# Tuning an antibody Fv against a putative Se/S carrier domain

The target is a putative Se/S carrier protein-like domain-containing protein from Bacillota, and the chain used here may be just one domain of it. The binding site combines a helical face with a neighbouring strand and the C-terminal tail.

Target sequence: MLHYLLMCRSLTYAQRASRALERIGITAIITKAPKSATGQGCSYCVKVSEKNLTRSIATLNTAGLGPTRIFLVLDDGSVQEVS

Starting Fv: VH: QVQLQESGPGLVKPSQTLSLTCTVSAYSGTGFYTWNWIRQHPGKGLEWIGYIEDDGTTEYNPSLKSRVTISRDTSKNQFSLKLSSVTAADTAVYYCARLSSLGPGASWGQGTTLTVSS VL: DIQMTQSPSSLSASVGDRVTITCRASQNVFAFLAWYQQKPGKVPKPLIYSASKLQSGVPSRFSGSGSGTDFTLTISSLQPEDVATYFCHQHIDLPLTFGAGTKLELK

This is the structural model for those sequences.
């Protein structure tokens, strides 16, 4: 149940990132960034499963859509930044 | 626990295909792992060749991609490397390794030396 | 590709010395950095994962720190068995890449 949240520069970036990942078969759900991690309520993330992290980062970096911050969501629901 | 052991020829002639097999034993674990081939040229650092996932998904180093195939035989707990059209530049120690994105689960085989000689 | 640059390329130190080895990534690797120890003729042995977390069975004199692009491996009090080459490794982006290594010798 581990997953990562890939923080995007804007909602537009998150939409482009989600589309790019879906094209290669990676489920990529847009969600709001954790308030506790950002201090701001307006940031958007793309959620990816643990197994897909590396392929997601590689794809997004190639497309110029790489995340600004990465958060790990643990099985108990706790969130920690891995950036 | 998990143990990895490479097997294959020690010597291959130029233009031939190198074929190596990694046998995985005592595998027991949670989380996500990749099954990697990594090589080390004489007196140099480590170069990642590629990996295979439990579901068969592969990723290859772009520098080698046209010559590399990694495959898995789950019935034998093995995964394999084929590297075609070898040259002297492919002379190295070849390692198989289990790696994880989070974890203390990294485990390497003992390595096998490949020499490409004409 | 993310290039990993280690510094120094080699060093000599005495038993009991504090040793510091650095690794710099050409792009942000966040905390996805590992350290390995390799003795001559031996397989690389994992030391540190997630930049700062000690692998099981590794002596507590080893520690890692850093995030993003700048990382440090520290040996608090060098022992004779610590003579080896040390590599950093990033595993967030493809291709996966390693530092060229730092060769540690006794004086």
């Amino acid at each position: 149940m581990l997953h990562y949240l890939l923080m995007c520069r804007s909602l537009t970036y998150a939409q482009r990132a989600s589309r790019a990942l879906e094209r290669i078969g990676i489920t990529a759900i847009i969600t709001k960034a954790p308030k506790s991690a950002t201090g701001q309520g307006c940031s958007y993330c793309v959620k990816v499963s643990e197994k897909n992290l590396t392929r997601s980062i590689a794809t997004l970096n190639t497309a110029g859509l790489g995340p600004t911050r990465i958060f790990l969501v643990l099985d108990d629901g706790s969130v920690q930044e891995v950036s | 626990q998990v143990q990895l052991q490479e097997s294959g020829p020690g010597l291959v002639k130029p233009s031939q295909t190198l074929s190596l097999t990694c046998t995985v034993s005592a595998y027991s674990g949670t989380g996500f792992y990749t099954w990697n081939w990594i090589r080390q040229h004489p007196g140099k650092g480590l170069e990642w060749i590629g990996y295979i996932e439990d579901d068969g998904t592969t990723e290859y180093n772009p520098s080698l991609k046209s010559r590399v195939t990694i495959s898995r035989d789950t019935s034998k707990n093995q995964f394999s490397l084929k590297l075609s059209s070898v040259t002297a530049a492919d002379t190295a120690v070849y390692y198989c390794a289990r790696l994880s994105s989070l974890g203390p689960g990294a485990s390497w085989g003992q390595g096998t030396t490949l020499t490409v000689s004409s | 590709d993310i290039q990993m640059t280690q510094s120094p390329s080699s060093l000599s130190a005495s038993v009991g010395d504090r040793v510091t080895i650095t690794c710099r990534a050409s792009q942000n690797v966040f905390a996805f950095l590992a350290w390995y120890q390799q003795k001559p003729g031996k397989v690389p042995k994992p030391l540190i994962y997630s930049a700062s977390k000690l692998q099981s069975g590794v002596p507590s004199r080893f520690s890692g720190s850093g995030s993003g692009t700048d990382f440090t491996l520290t040996i608090s009090s060098l022992q004779p068995e610590d003579v080896a080459t040390y590599f950093c490794h990033q595993h967030i982006d493809l291709p996966l890449t390693f530092g060229a290594g730092t060769k540690l010798e006794l004086k």

Numbering is sequential along each chain and follows no antibody scheme. At the outset, the heavy chain meets the target's charged Glu50, Lys51 and Arg55. The light chain covers Leu53, Thr54, Ile57, Ala58 and Asn61, reaching across to Pro67, Arg69, Ile70, Val82 and Ser83.

All structures and outcomes here come from computation, not from experiment. Each step makes one mutation in the best design so far, the incumbent, and is compared with it.

## CDR-L1 and CDR-L3

The first step is light F30M, flagged as probably much looser than the incumbent. Light Phe30 rests against the target's Pro67, Arg69 and Ile70, whereas the methionine variant cannot be placed reliably. Methionine is still hydrophobic, but its flexible chain is likely a poor substitute for a flat ring of this size.

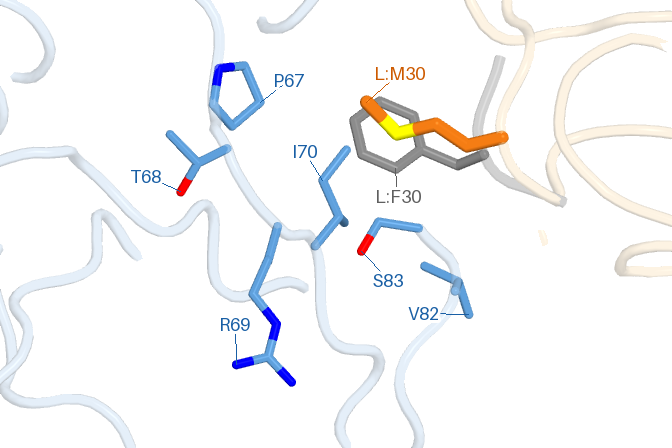
Light F30M near target Pro67, Arg69 and Ile70, with the old side chain gray, the new one orange and target residues blue. The close-ups each come from a single predicted structure, whose polar contacts are dashed; some don't hold up in repeat predictions, and the text doesn't count them.

For light L94V, the predicted affinity shows a steep decline. Leu94 in CDR-L3 lies against the target's Thr54 and Ala58. Valine only grazes Thr54, and light Phe30 also loses its contact with Arg69. The shorter side chain apparently cannot reach across this part of the helix.

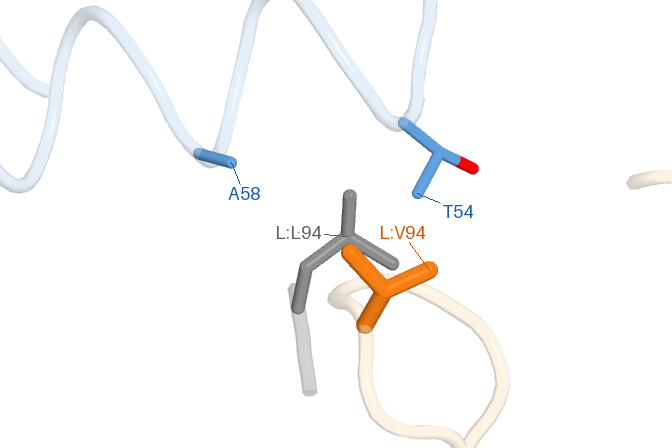
Light L94V beside target Thr54 and Ala58.

## The heavy chain and the charged helix residues

Judged against the incumbent, heavy D55E has a predicted hold that is neither firmer nor looser. Aspartate and glutamate at this CDR-H2 position both form a salt bridge with the target's Lys51, whose flexible side chain can presumably accommodate either length. Asp55 stays.

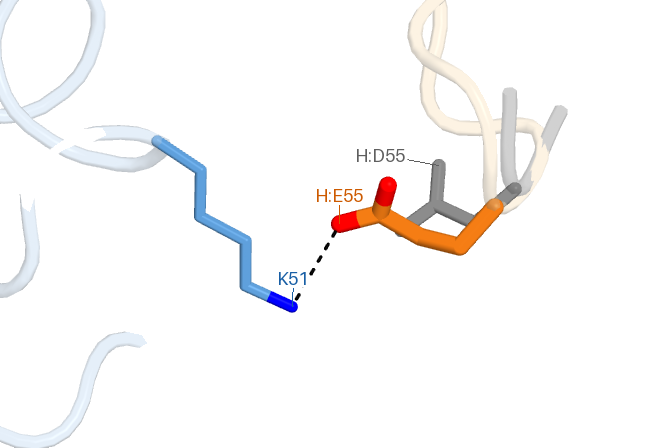
Heavy D55E with target Lys51.

The model suggests that heavy T57P leaves affinity about where it was. Thr57 leans on the target's Arg55, while proline makes no lasting contact with the target. Threonine's contribution therefore seems small, but there is no gain to carry forward.

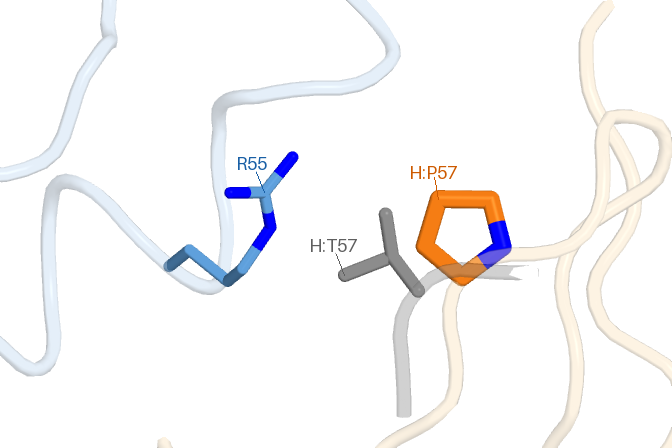
Heavy T57P next to target Arg55.

Heavy S101K behaves as a weaker binder in the prediction. Ser101 in CDR-H3 just brushes the target's Tyr4 and Glu50, and lysine forms a salt bridge with Glu50. Its neighbours change too: heavy Phe32 and Leu102 gain packing against target Leu2, and heavy Thr57 hydrogen-bonds to Lys51. Meanwhile, heavy Phe32 loses Lys51, and heavy Thr57 and Glu59 both lose Arg55. Fitting in the long side chain may cost more than the new charge pair repays.

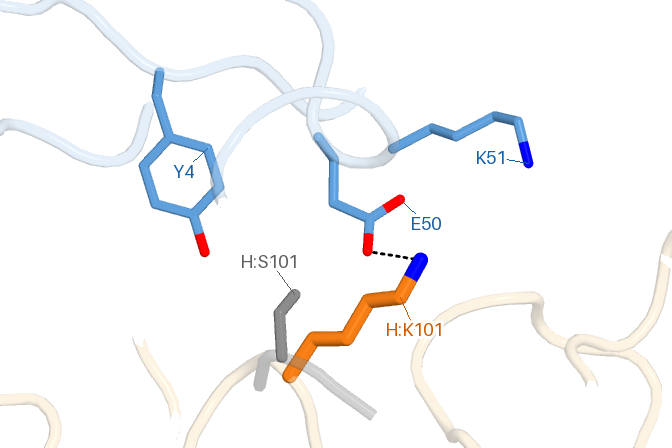
Heavy S101K with target Tyr4, Glu50 and Lys51.

## Along the helix and into the hydrophobic patch

Put simply, light L94S is expected to make the Fv stick far less tightly. Leucine's packing on target Thr54 and Ala58 gives way to an uncertain binding mode. Together with valine, this suggests that the position needs a nonpolar side chain with leucine's reach.

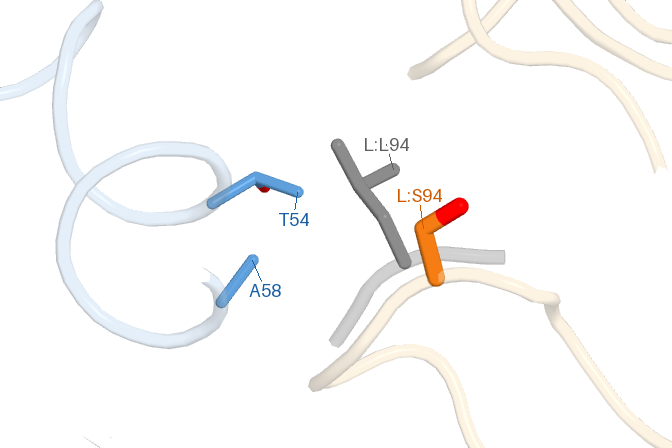
Light L94S beside target Thr54 and Ala58.

Heavy E59D comes out as probably far looser than the incumbent. Glu59 in CDR-H2 packs against the target's Arg55, and with aspartate no dependable complex emerges. The charge is unchanged, so length may matter, though that one contact hardly explains so large a drop.

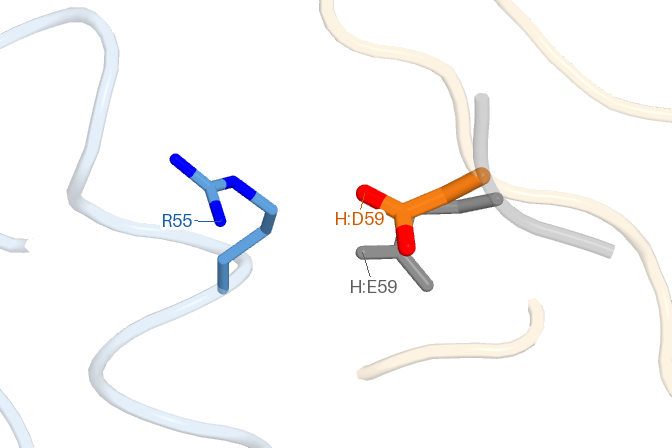
Heavy E59D near target Arg55.

With light F32L, predicted affinity falls sharply. Phe32 in CDR-L1 bridges the target's Leu53 and Val82, linking helix and tail. The leucine variant has no convincing placement, plausibly because a smaller side chain cannot span both.

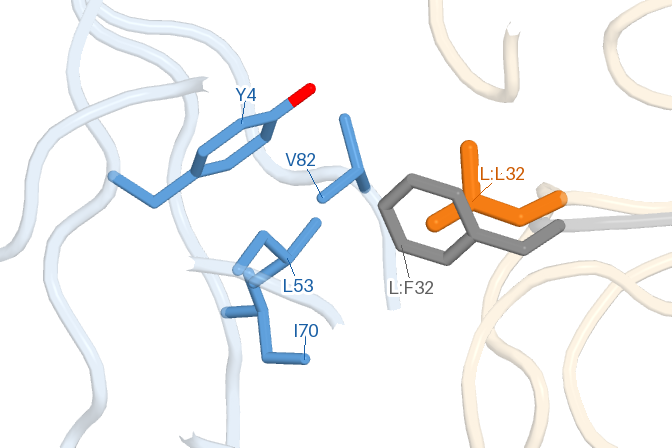
Light F32L laid onto the earlier design's pose, with target Tyr4, Leu53, Ile70 and Val82.

Against the incumbent, the modelled grip of light F30W is much looser. Phenylalanine's contacts with target Pro67, Arg69 and Ile70 are replaced by a complex too uncertain to interpret. Aromatic character alone appears insufficient, and the larger indole may simply not fit.

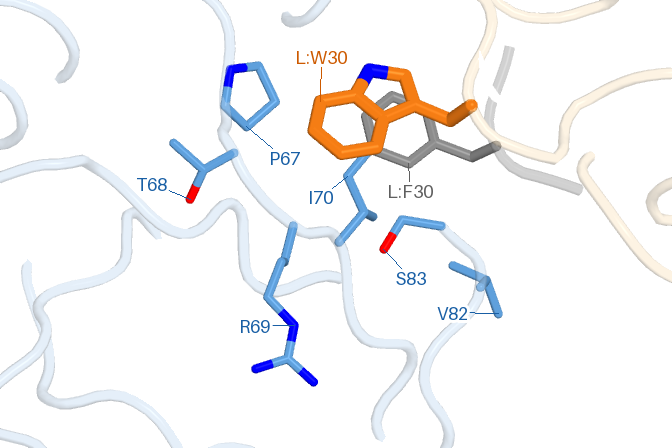
Light F30W near target Pro67, Arg69 and Ile70.

The model puts the affinity of heavy S101I far lower than before. Serine sits lightly against target Tyr4 and Glu50, while isoleucine leaves the docking unresolved. Both larger replacements fare worse, which points to limited room here. Isoleucine also offers nothing to these polar neighbours as a hydrogen-bond partner.

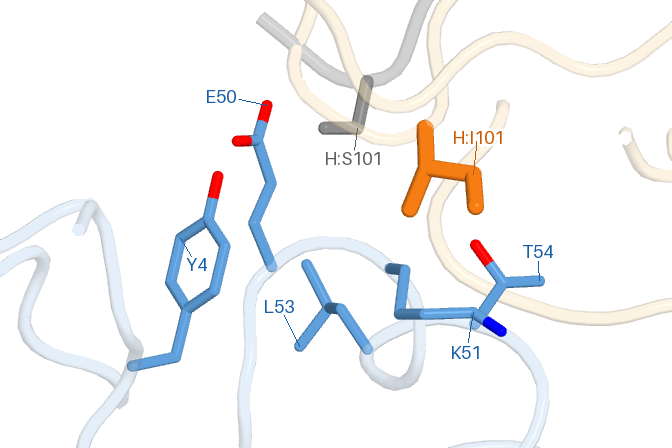
Heavy S101I laid onto the earlier design's pose, with target Tyr4, Glu50 and Lys51.

Light F32V is computed to be a badly compromised binder. The ring that joins target Leu53 and Val82 is gone, and no trustworthy arrangement takes its place. As with leucine, being hydrophobic seems inadequate without phenylalanine's breadth.

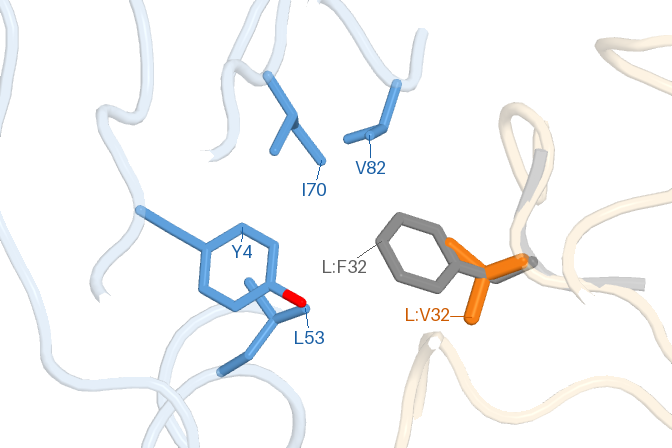
Light F32V among target Tyr4, Leu53, Ile70 and Val82.

In plain terms, light I92V is predicted to weaken binding greatly. Ile92 in CDR-L3 nestles against the target's Leu53 and Ile57, but the valine variant cannot be positioned with confidence. Only one carbon is removed, so the fit against these two nonpolar residues is probably very close.

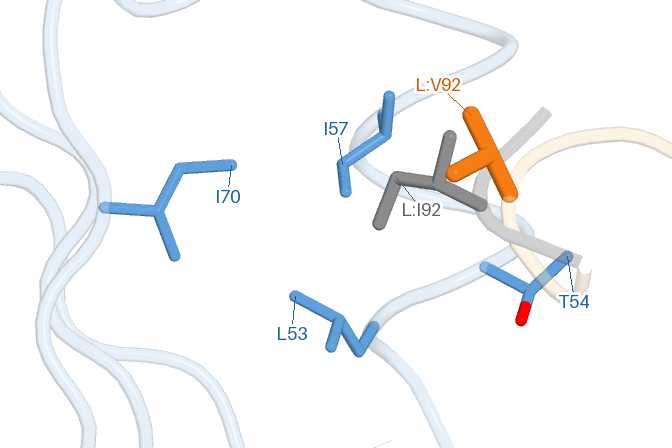
Light I92V with target Leu53, Thr54, Ile57 and Ile70.

## CDR-H3 and CDR-H2

Heavy L102G is probably indistinguishable from the incumbent, which is still the starting design. Leu102 only skims the target's Leu2, Tyr4 and Leu72, and glycine keeps a faint touch on Tyr4. Such glancing contacts seem to add little, even from a large side chain. Leucine is retained.

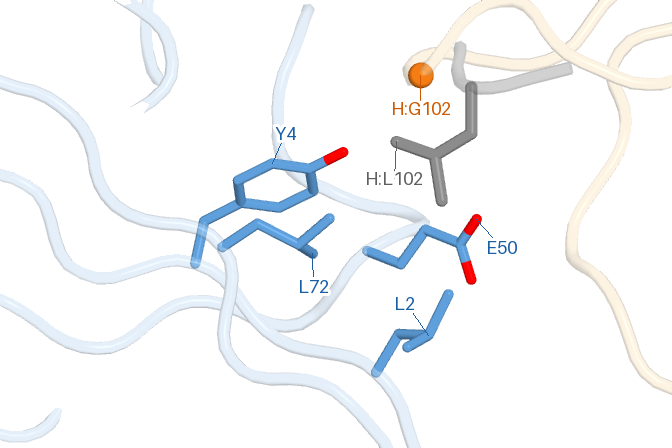
Heavy L102G near target Leu2, Tyr4 and Leu72.

Predicted affinity for heavy T57Y is a clear improvement, making this the new incumbent. Threonine merely packs against the target's Arg55, whereas tyrosine both packs against it and forms a hydrogen bond. That suits arginine, which offers a broad surface for a ring and donors for a hydroxyl. Light Phe32 also gains packing on target Ile70. Heavy Glu59 loses its Arg55 contact, so that contact by itself is unlikely to explain the E59D result.

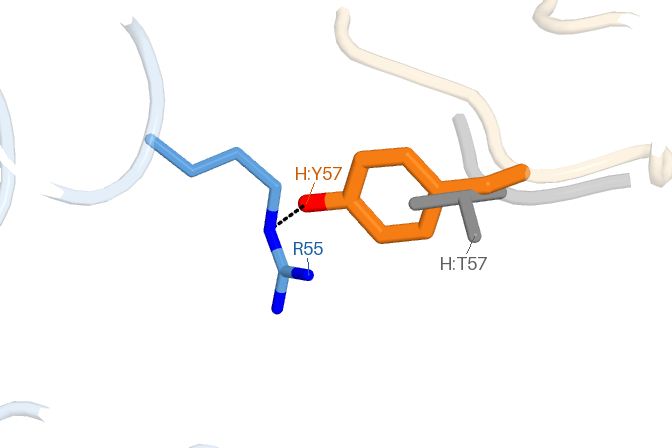
Heavy T57Y against target Arg55.

## The light-chain loops

Compared with the Tyr57 incumbent, light F30S has a far looser predicted hold. Phenylalanine covers the target's Pro67, Arg69 and Ile70, while serine yields no credible binding mode. With flexible, larger and now small polar replacements all losing heavily, the phenyl ring's particular shape looks important.

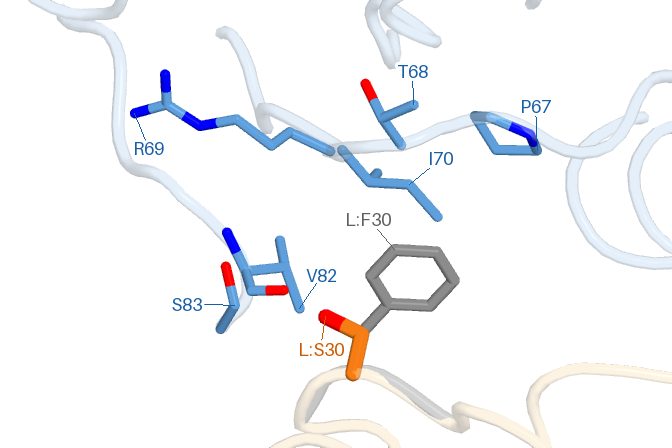
Light F30S laid onto the earlier design's pose, with target Pro67, Arg69 and Ile70.

Retried on this incumbent, light F32L again leaves modelled affinity much lower. Here Phe32 contacts the target's Tyr4, Leu53, Ile70 and Val82, and leucine keeps only Val82. Heavy Leu102 gains packing on Tyr4, but heavy Glu53 loses its salt bridge with Lys51, and heavy Ser101 loses its hydrogen bonds to Tyr4 and Glu50. The light-chain ring thus seems to help seat the heavy chain as well.

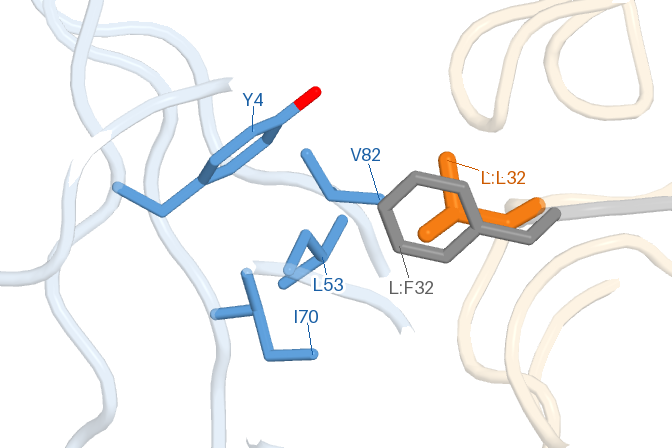
Light F32L with target Tyr4, Leu53, Ile70 and Val82.

Light L96F behaves as an improved binder in the model and becomes the incumbent. Leu96 in CDR-L3 has no consistent target contact, but phenylalanine reaches the target's Thr54 and packs against it. The ring probably fills space left open beside the helix, outweighing the loss of the contact between light framework Ser67 and target Ser83.

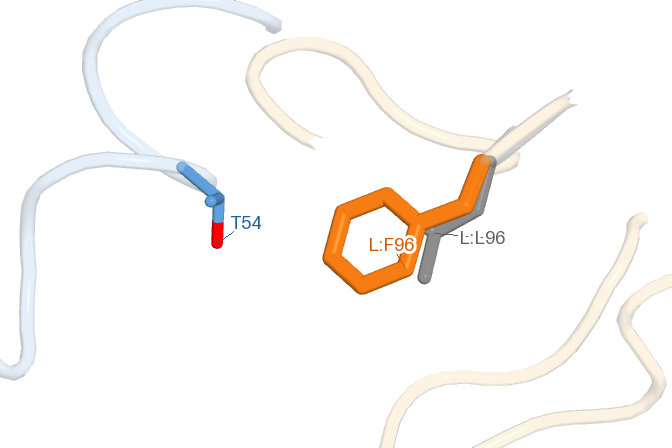
Light L96F beside target Thr54.

## What this target wants from a binder

The best design is heavy T57Y + light L96F. It is predicted to bind far better than the start, with a confidently modelled interface.

Final Fv: VH: QVQLQESGPGLVKPSQTLSLTCTVSAYSGTGFYTWNWIRQHPGKGLEWIGYIEDDGYTEYNPSLKSRVTISRDTSKNQFSLKLSSVTAADTAVYYCARLSSLGPGASWGQGTTLTVSS VL: DIQMTQSPSSLSASVGDRVTITCRASQNVFAFLAWYQQKPGKVPKPLIYSASKLQSGVPSRFSGSGSGTDFTLTISSLQPEDVATYFCHQHIDLPFTFGAGTKLELK

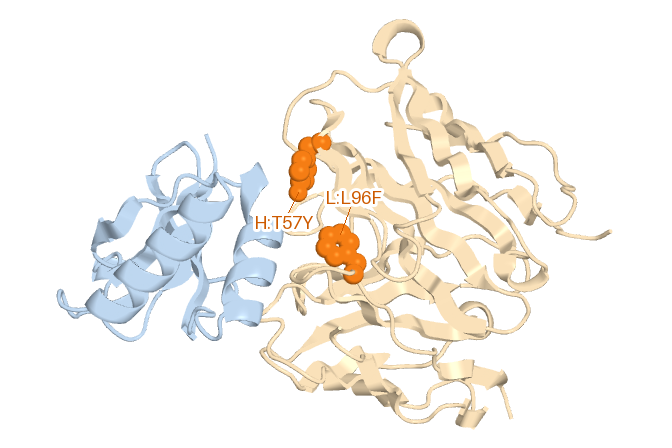
The whole final complex, with the target pale blue, the binder pale orange and side chains that differ from the start as orange spheres.

The predictions favor a closely fitted hydrophobic core supplied by the light chain. In the final model, Phe30 covers target Pro67, Ile70 and Ser83, and Phe32 spans Tyr4, Leu53, Ile70 and Val82. Ile92 meets Leu53 and Ile57, while Phe96 adds packing on Thr54. Leucine is preferred at light 94, although that was tested only before Phe96 arrived. Untested light-chain hydrogen bonds border this core, from the Ala31 backbone to target Val82, Lys53 to Gln80, and Asp93 to Asn61.

On the heavy side, the predictions favor polar partners for the helix. Tyr57 gives target Arg55 both a ring and a hydrogen bond. Glu53 and Asp55 pair with Lys51, and either acid serves at 55. Small Ser101 hydrogen-bonds to Tyr4 and Glu50, while heavy Phe32 packs on Glu50 and Lys51, and Tyr51 hydrogen-bonds to Thr54.

The modelled results argue against replacing light Phe30, shrinking light Phe32, Ile92 or Leu94, shortening heavy Glu59, or enlarging heavy Ser101, even for a salt bridge. They favor preserving that fit and adding aromatic side chains where a position contributes little but lies within reach of the helix, as at heavy 57 and light 96.